# Side-chain recognition in a minibinder against a transglutaminase domain protein

The target is a transglutaminase domain protein from Opitutae.

Target sequence: MKFRIQHTTHYRYQSPVADSMNDAHLCPVSDSLQNCVEFELHTVPETPAMYRRLDFFLNQVYHFEISAPHTELRVIASSTVETMVDSRELTQPTPTESLKGLERDEQYYDFLHASERVPLEPMFLHEAMEVCSGIDDVRLQIEALMAYVFDEFDYDAEATEVDTPIADALQARHGVCQDFAHVLIALCRSLRIPARYVSGYFWVDPEDRHIAADDNTASHAWVECFLPGIGWLGYDPTHNRLADERYIKVALGRDYADVRPLAGTYRGGGRAQMDVEVQVERLD

Starting minibinder: DEWHEFDESGRTDEENKKIMSSAQIVILERIIERAEERGLTESEEYKYFVEYLKELIEYLKNN

In silico complex, binder last:
Amino acid sequence: MKFRIQHTTHYRYQSPVADSMNDAHLCPVSDSLQNCVEFELHTVPETPAMYRRLDFFLNQVYHFEISAPHTELRVIASSTVETMVDSRELTQPTPTESLKGLERDEQYYDFLHASERVPLEPMFLHEAMEVCSGIDDVRLQIEALMAYVFDEFDYDAEATEVDTPIADALQARHGVCQDFAHVLIALCRSLRIPARYVSGYFWVDPEDRHIAADDNTASHAWVECFLPGIGWLGYDPTHNRLADERYIKVALGRDYADVRPLAGTYRGGGRAQMDVEVQVERLD
Amino acid sequence: DEWHEFDESGRTDEENKKIMSSAQIVILERIIERAEERGLTESEEYKYFVEYLKELIEYLKNN
Repeated sequence: MKFRIQHTTHYRYQSPVADSMNDAHLCPVSDSLQNCVEFELHTVPETPAMYRRLDFFLNQVYHFEISAPHTELRVIASSTVETMVDSRELTQPTPTESLKGLERDEQYYDFLHASERVPLEPMFLHEAMEVCSGIDDVRLQIEALMAYVFDEFDYDAEATEVDTPIADALQARHGVCQDFAHVLIALCRSLRIPARYVSGYFWVDPEDRHIAADDNTASHAWVECFLPGIGWLGYDPTHNRLADERYIKVALGRDYADVRPLAGTYRGGGRAQMDVEVQVERLD
Repeated sequence: DEWHEFDESGRTDEENKKIMSSAQIVILERIIERAEERGLTESEEYKYFVEYLKELIEYLKNN
């Protein structure tokens, strides 16, 4: 599939900002299943101080600095991405014994241990073992854990009172996919399954939408798990499904802190109000 | 004059910590619920274990 993505982040400050230093994880990755054909990053106010680097996980990071006084900042990322259908055989057996030894491999170390947003407490192991009781296949274990997160962690949305402000509800919905991803990662790592956080977009066919899409519903977070003999495979606990060609990866890491779409520091300004608008359009 | 930190989530480090604490509480409640459903709390050892988990839940709610 081919997509055009426009991701706009708009900060409004209480008073003028004098300086800001910003890092953006907004350039989609290119790998065996997707290709970022085009990417542009623009700011309002404009800045000539924009630099690109690779981070530890080989994500593209755009660093930019704004020294002109400003009361607002718009960050506008535009990309064109092609996604491919995964043709790998996903039904081959993956016995749990095949996980043995992965903890000694440098490729998986960071995805098997606790991180800033993913604790490893005995409770996660206890629950993962309960959910996976009688399952000796890694793929089936991950599917069971994903279904568990999908079924058991929607409690805040149902417990919220009807009069919740719309802004708070929108923020809560965006945070749900991040939180579901972090919980699934904790459960997977507890069973010695390498698991990593993925930031990106999920495209929903306009004809299949039953609820009016809000401006930030395309921003998404999910999990990739390593299955010996198969490789990395995407799992979406928010929707209880495998990631497919409708999922556009932007960055990956240990947790959200490694892949924040936009983060940084600013001087002056007071507390900022922030709005995010993401448009994902299918071109083909 | 002061420097501020921000990210696109709009959440502070403390808010993110509370969200993970809430997820831990859900799991702990499931563990307790299963122990009660299976009749395991008739054992003094399991009564102590359940009381420990309840104390941990209260700690997570307050910290």

All structures and outcomes described here come from computational predictions of the binding interface, and none has been measured.

## 1. Glu2→Leu

The binder's Glu2 lies in the loop before its strand and forms a backbone hydrogen bond with the target's Gly268. Introduced into the running best, here the starting design, Glu2→Leu produces a predicted loss in binding.

Leu2 only grazes the target's Tyr266 and Gly268. Nearby, the binder's His4 loses its backbone bond to Tyr266, and its Trp3 leaves the target's Asp19 and Arg267. New salt bridges from the binder's Glu5 and Asp7 apparently cannot offset this loosening of the strand's first residues. Glu2 stays.

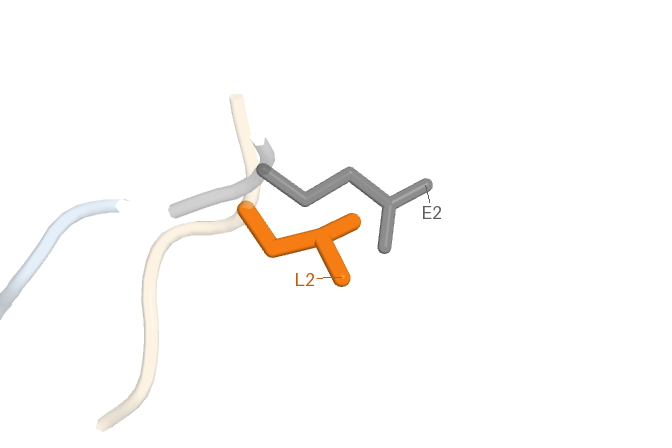
Glu2→Leu, with the old side chain in gray and the new in orange; target residues, blue in these close-ups, are too distant to be drawn here. Dashes in these pictures mark polar contacts in a single prediction; some don't hold up in repeat predictions, and the text doesn't count them.

## 2. Glu8→Leu

Just past the strand, the binder's Glu8 hydrogen-bonds to the target's His7 and Thr9, rests against Pro261, Met274 and Val276, and pairs its backbone with Leu262. Comparing Glu8→Leu with the running best gives a worse predicted result.

Leu8 keeps the backbone bond and the nonpolar contacts, and touches Thr9, but its side chain cannot form hydrogen bonds. The site probably needs a polar tip as well as a carbon stem, and glutamate supplies both. The edit is dropped.

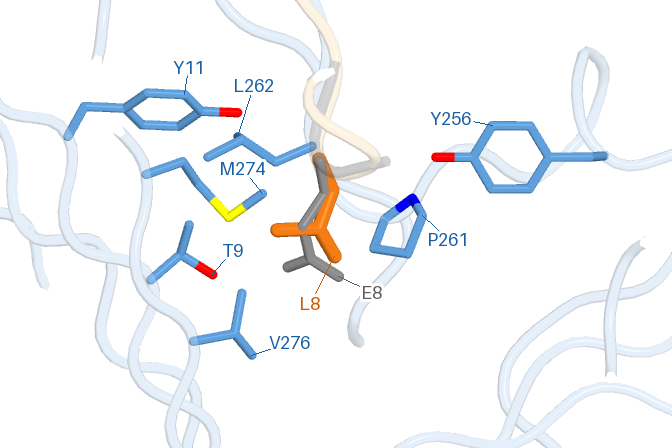
Glu8→Leu among the target's Thr9, Pro261, Leu262, Met274 and Val276.

## 3. Asp7→Pro

Asp7, in the binder's strand, lies against the target's Arg260 and Ala263. The Asp7→Pro variant is predicted to show weaker binding than the running best.

Pro7 meets the target's Tyr11 and Ala272 instead. The binder's Phe6 slides off Leu262 and Ala263 toward the target's Tyr13 and Ser20, and Glu8 loses its bond to the target's His7. Proline restricts the backbone and lacks an amide hydrogen, so it probably pushes the strand out of its former alignment. Asp7 is retained.

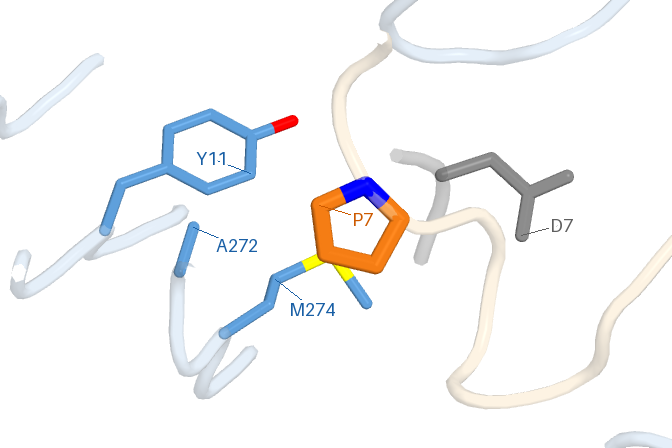
Asp7→Pro near the target's Tyr11, Ala272 and Met274, with the old binder laid onto the new pose.

## 4. Arg11→Gln

In the loop between the binder's strand and first helix, Arg11 forms a salt bridge with the target's Asp179. When the Arg11→Gln variant is set against the running best, its computed binding is inferior.

Gln11 merely brushes the target's Gln171. Farther away, the binder's Phe6 loses contact with Leu262, and its Arg34 loses a salt bridge to Glu130. Glutamine is polar but shorter and uncharged, which suggests that polarity alone cannot secure this loop to Asp179. Arg11 stays.

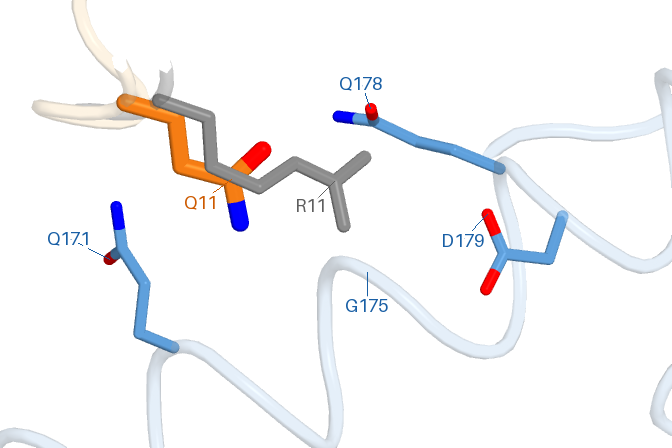
Arg11→Gln beside the target's Gln171, Gly175, Gln178 and Asp179.

## 5. Glu8→Pro

This step returns to the binder's Glu8, with its side-chain bonds to the target's His7 and Thr9 and its backbone bond to Leu262. With Glu8→Pro on the binder, predicted affinity decreases relative to the running best.

Pro8 gives up all of glutamate's contacts and leans on the target's Tyr256. The backbone bonds from the binder's Glu2 and His4 to Gly268 and Tyr266 also disappear, although Glu5 gains a salt bridge to the target's Arg260. Like leucine, proline lacks the polar tip, and it probably disturbs the strand pairing as well. It is not kept.

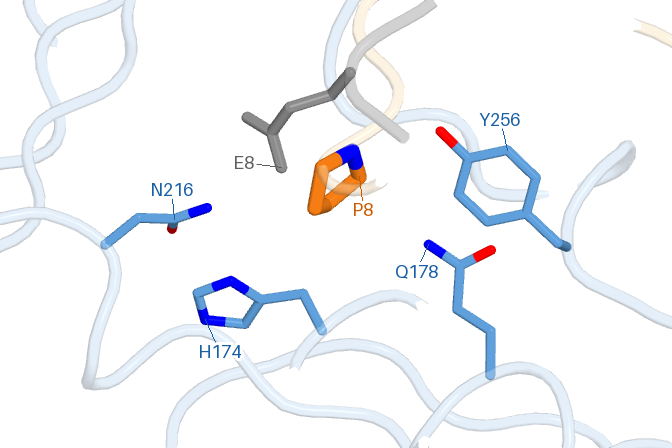
Glu8→Pro near the target's His174, Gln178, Asn216 and Tyr256, with the old binder laid onto the new pose.

## 6. Arg38→Val

Arg38, toward the end of the binder's first helix, forms a salt bridge with the target's Glu130. After Arg38→Val, the binder is predicted to bind more loosely.

The variant cannot be placed reliably on the target, so its contacts are unknown. Valine has neither the reach nor the charge to pair with Glu130, and its branching near the backbone suits a helix poorly. Either could contribute. Arg38 remains.

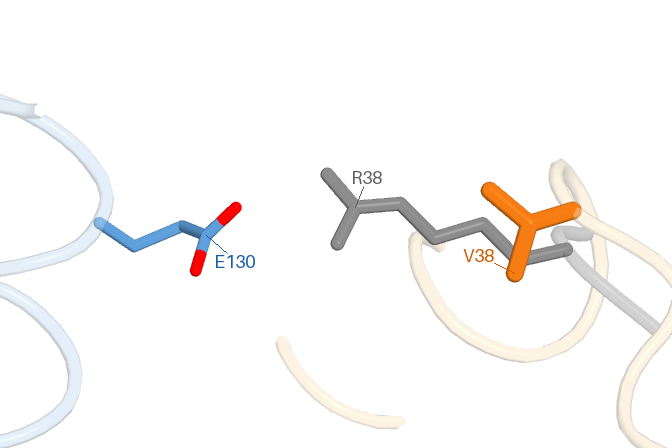
Arg38→Val opposite the target's Glu130.

## 7. Arg34→Glu

One helical turn earlier, the binder's Arg34 forms salt bridges with the target's Glu127 and Glu130 and also lies along Glu130. Introduced into the running best, Arg34→Glu produces a large loss in predicted binding.

Again the modelled placement is too uncertain to yield contacts. The likely cause is charge reversal: a carboxylate facing this acidic stretch of target helix would replace attraction with repulsion. The edit is discarded.

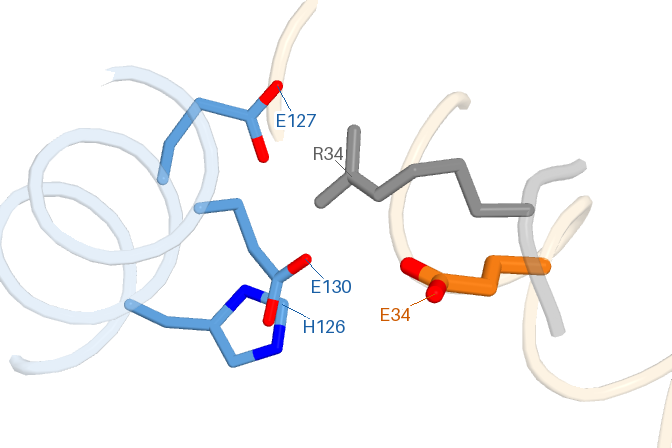
Arg34→Glu facing the target's His126, Glu127 and Glu130.

## 8. Arg11→Tyr

The binder's Arg11, salt-bridged to the target's Asp179, is now exchanged for an aromatic residue. Compared with the running best, Arg11→Tyr comes out worse in the prediction.

No dependable binding arrangement emerges. Tyrosine is large and can donate a hydrogen bond, but like glutamine it is uncharged, so the missing attraction to Asp179 is a plausible common cause. Arginine is kept.

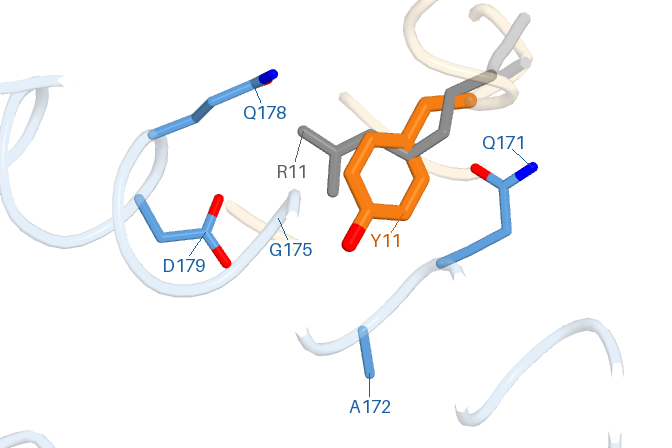
Arg11→Tyr near the target's Gln171, Ala172, Gly175, Gln178 and Asp179.

## 9. Glu5→Asp

Glu5 sits in the binder's strand and makes only glancing contact with the target's Gly264 and Thr265. The Glu5→Asp variant is predicted to show stronger binding than the running best.

Asp5 keeps the negative charge on a shorter side chain and touches the same residues just as lightly. The contacts do not explain the gain. The edit is carried forward into the new running best.

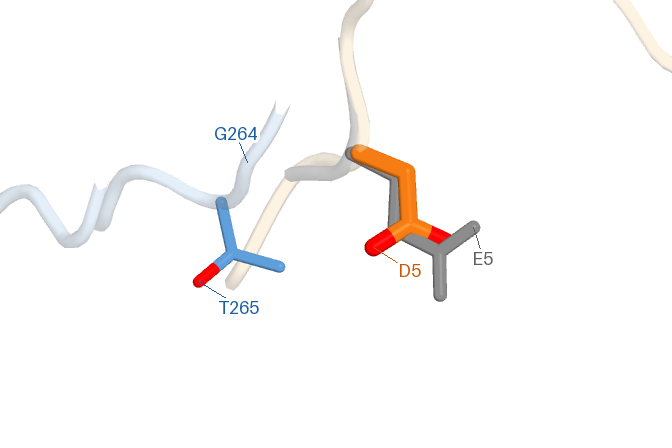
Glu5→Asp alongside the target's Gly264 and Thr265.

## 10. Ala35→Phe

Ala35, in the binder's first helix, has no consistent contact with the target. Set against the running best, the Ala35→Phe variant is computed to be far inferior in binding.

Phe35 finds no lasting partner on the target either, so the interface contacts offer no explanation. One possibility is that the ring crowds the binder's own fold and disturbs the helix carrying Arg34 and Arg38. Ala35 stays.

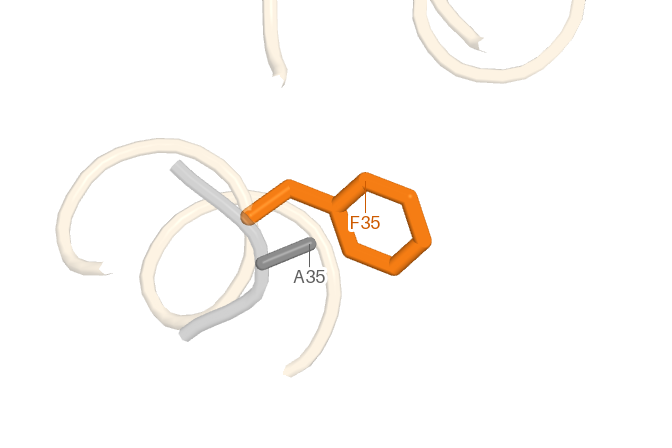
Ala35→Phe, with no target residue close enough to be drawn.

## 11. Arg11→Leu

In the running best, the binder's Arg11 rests against the target's Gly175 while pairing with Asp179. With Arg11→Leu on the binder, predicted affinity falls far below that of the running best.

Leu11 only skims the target's Gln171, and the binder's nearby Ser9 loses both its backbone bond and its packing with Tyr256. The target's His126 also trades contact with the binder's Ile31 for Phe49. Glutamine, tyrosine and leucine all remove the positive charge and all fare worse, which points to the salt bridge as this loop's anchor. Leucine, unable even to hydrogen-bond through its side chain, is set aside.

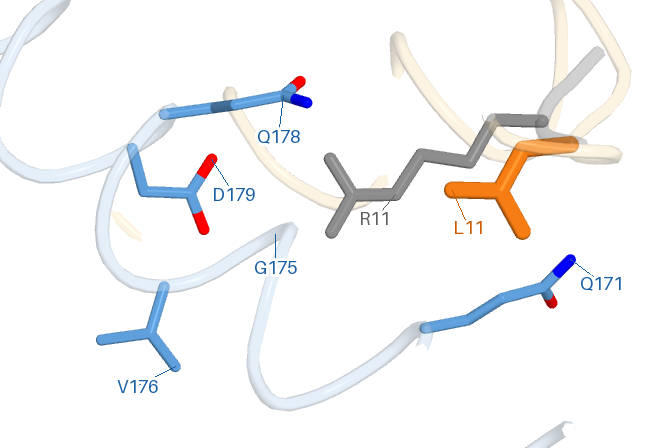
Arg11→Leu near the target's Gln171, Gly175, Val176, Gln178 and Asp179.

## 12. Ala23→Phe

Ala23, midway along the binder's first helix, touches the target's Phe153. After Ala23→Phe, the binder is expected to bind much more tightly.

Phe23 keeps that contact and extends to the target's Asp179, Phe180 and Val183, while the binder's Met20 also comes to rest against Val183. The ring probably fills a largely hydrophobic recess that alanine leaves open. The same substitution has the opposite predicted effect at position 35, where the ring gains no target surface. Phe23 joins Asp5 in the running best.

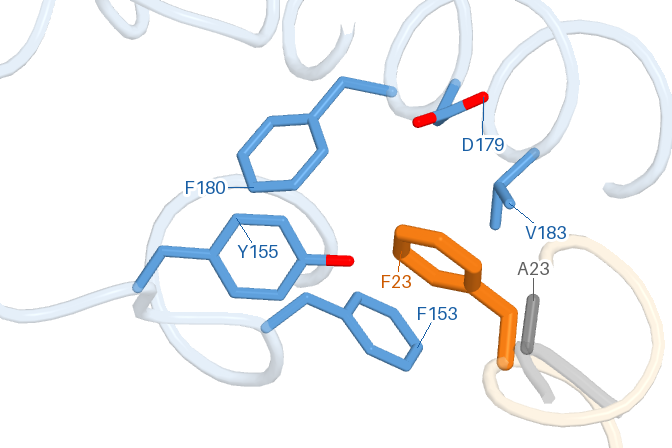
Ala23→Phe among the target's Phe153, Tyr155, Asp179, Phe180 and Val183.

## 13. Tyr48→Phe

Tyr48 belongs to the binder's second helix and makes no sustained contact with the target. Introduced into the running best, Tyr48→Phe produces no net change in predicted binding.

Phe48 likewise stays clear of the interface. The edit preserves the ring and removes only a hydroxyl, which seems to matter little for recognition. The running best keeps Tyr48.

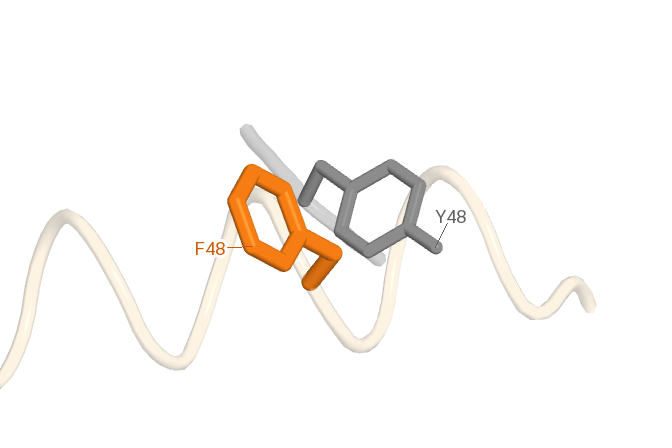
Tyr48→Phe, with no target residue within drawing range.

## 14. His4→Glu

In the binder's strand, His4 pairs its backbone with the target's Tyr266, lies against that residue, and hydrogen-bonds to the backbone of Gly268. Comparing His4→Glu with the running best gives an about equivalent prediction.

Glu4 preserves the backbone pairing and packing with Tyr266. The bonds from binder positions 2 and 4 to Gly268 are lost, while Glu4's backbone and Asp5 gain hydrogen bonds to the target's Thr265. These changes plausibly cancel, with the central strand pairing intact. His4 is retained.

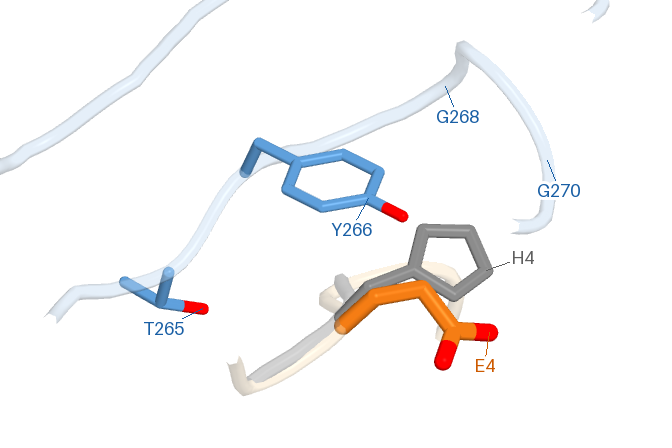
His4→Glu beside the target's Thr265, Tyr266, Gly268 and Gly270.

## The best design and what the target wants

The best design carries Glu5→Asp/Ala23→Phe. It is predicted to bind far better than the starting design, with a confidently modelled interface.

Final minibinder: DEWHDFDESGRTDEENKKIMSSFQIVILERIIERAEERGLTESEEYKYFVEYLKELIEYLKNN

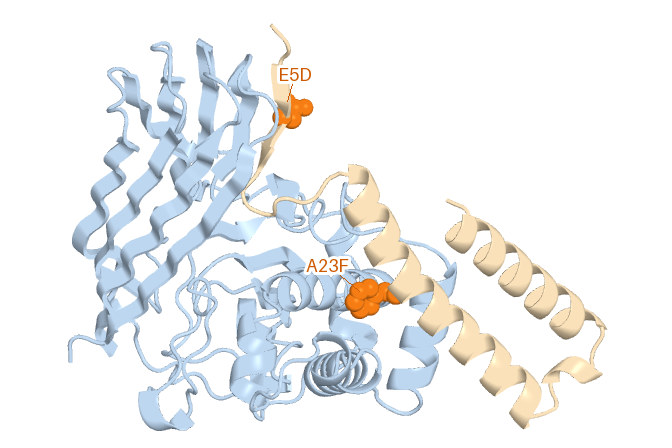
The final complex, with the target in pale blue, the binder in pale orange and the side chains that differ from the start as orange spheres.

The predictions favor a binder whose strand pairs with the target's Leu262 to Gly268 segment through the backbones of binder positions 2, 4, 6 and 8. Trp3 and Phe6 lay aromatic rings along it, though neither is varied here. Position 4 accepts histidine or glutamate, and position 5 prefers aspartate to glutamate for reasons the contacts leave open. Glutamate suits position 8, where it reaches the target's His7 and Thr9, and arginine suits position 11, opposite Asp179.

On the binder's first helix, the predictions favor a large hydrophobic ring at position 23, against the target's Phe153, Phe180 and Val183. The binder's Met20, Val26, Ile27, Leu28 and Ile31, also unvaried, extend the nonpolar face. Farther along, long positive side chains at positions 34 and 38 complement the target's Glu127 and Glu130.

The predictions disfavor proline at binder positions 7 and 8, leucine at 2 and 8, and removal of the positive charge at 11 or 38. The heaviest predicted penalties come from leucine at 11, a negative charge at 34, and a bulky ring at 35, where it finds no target surface to cover.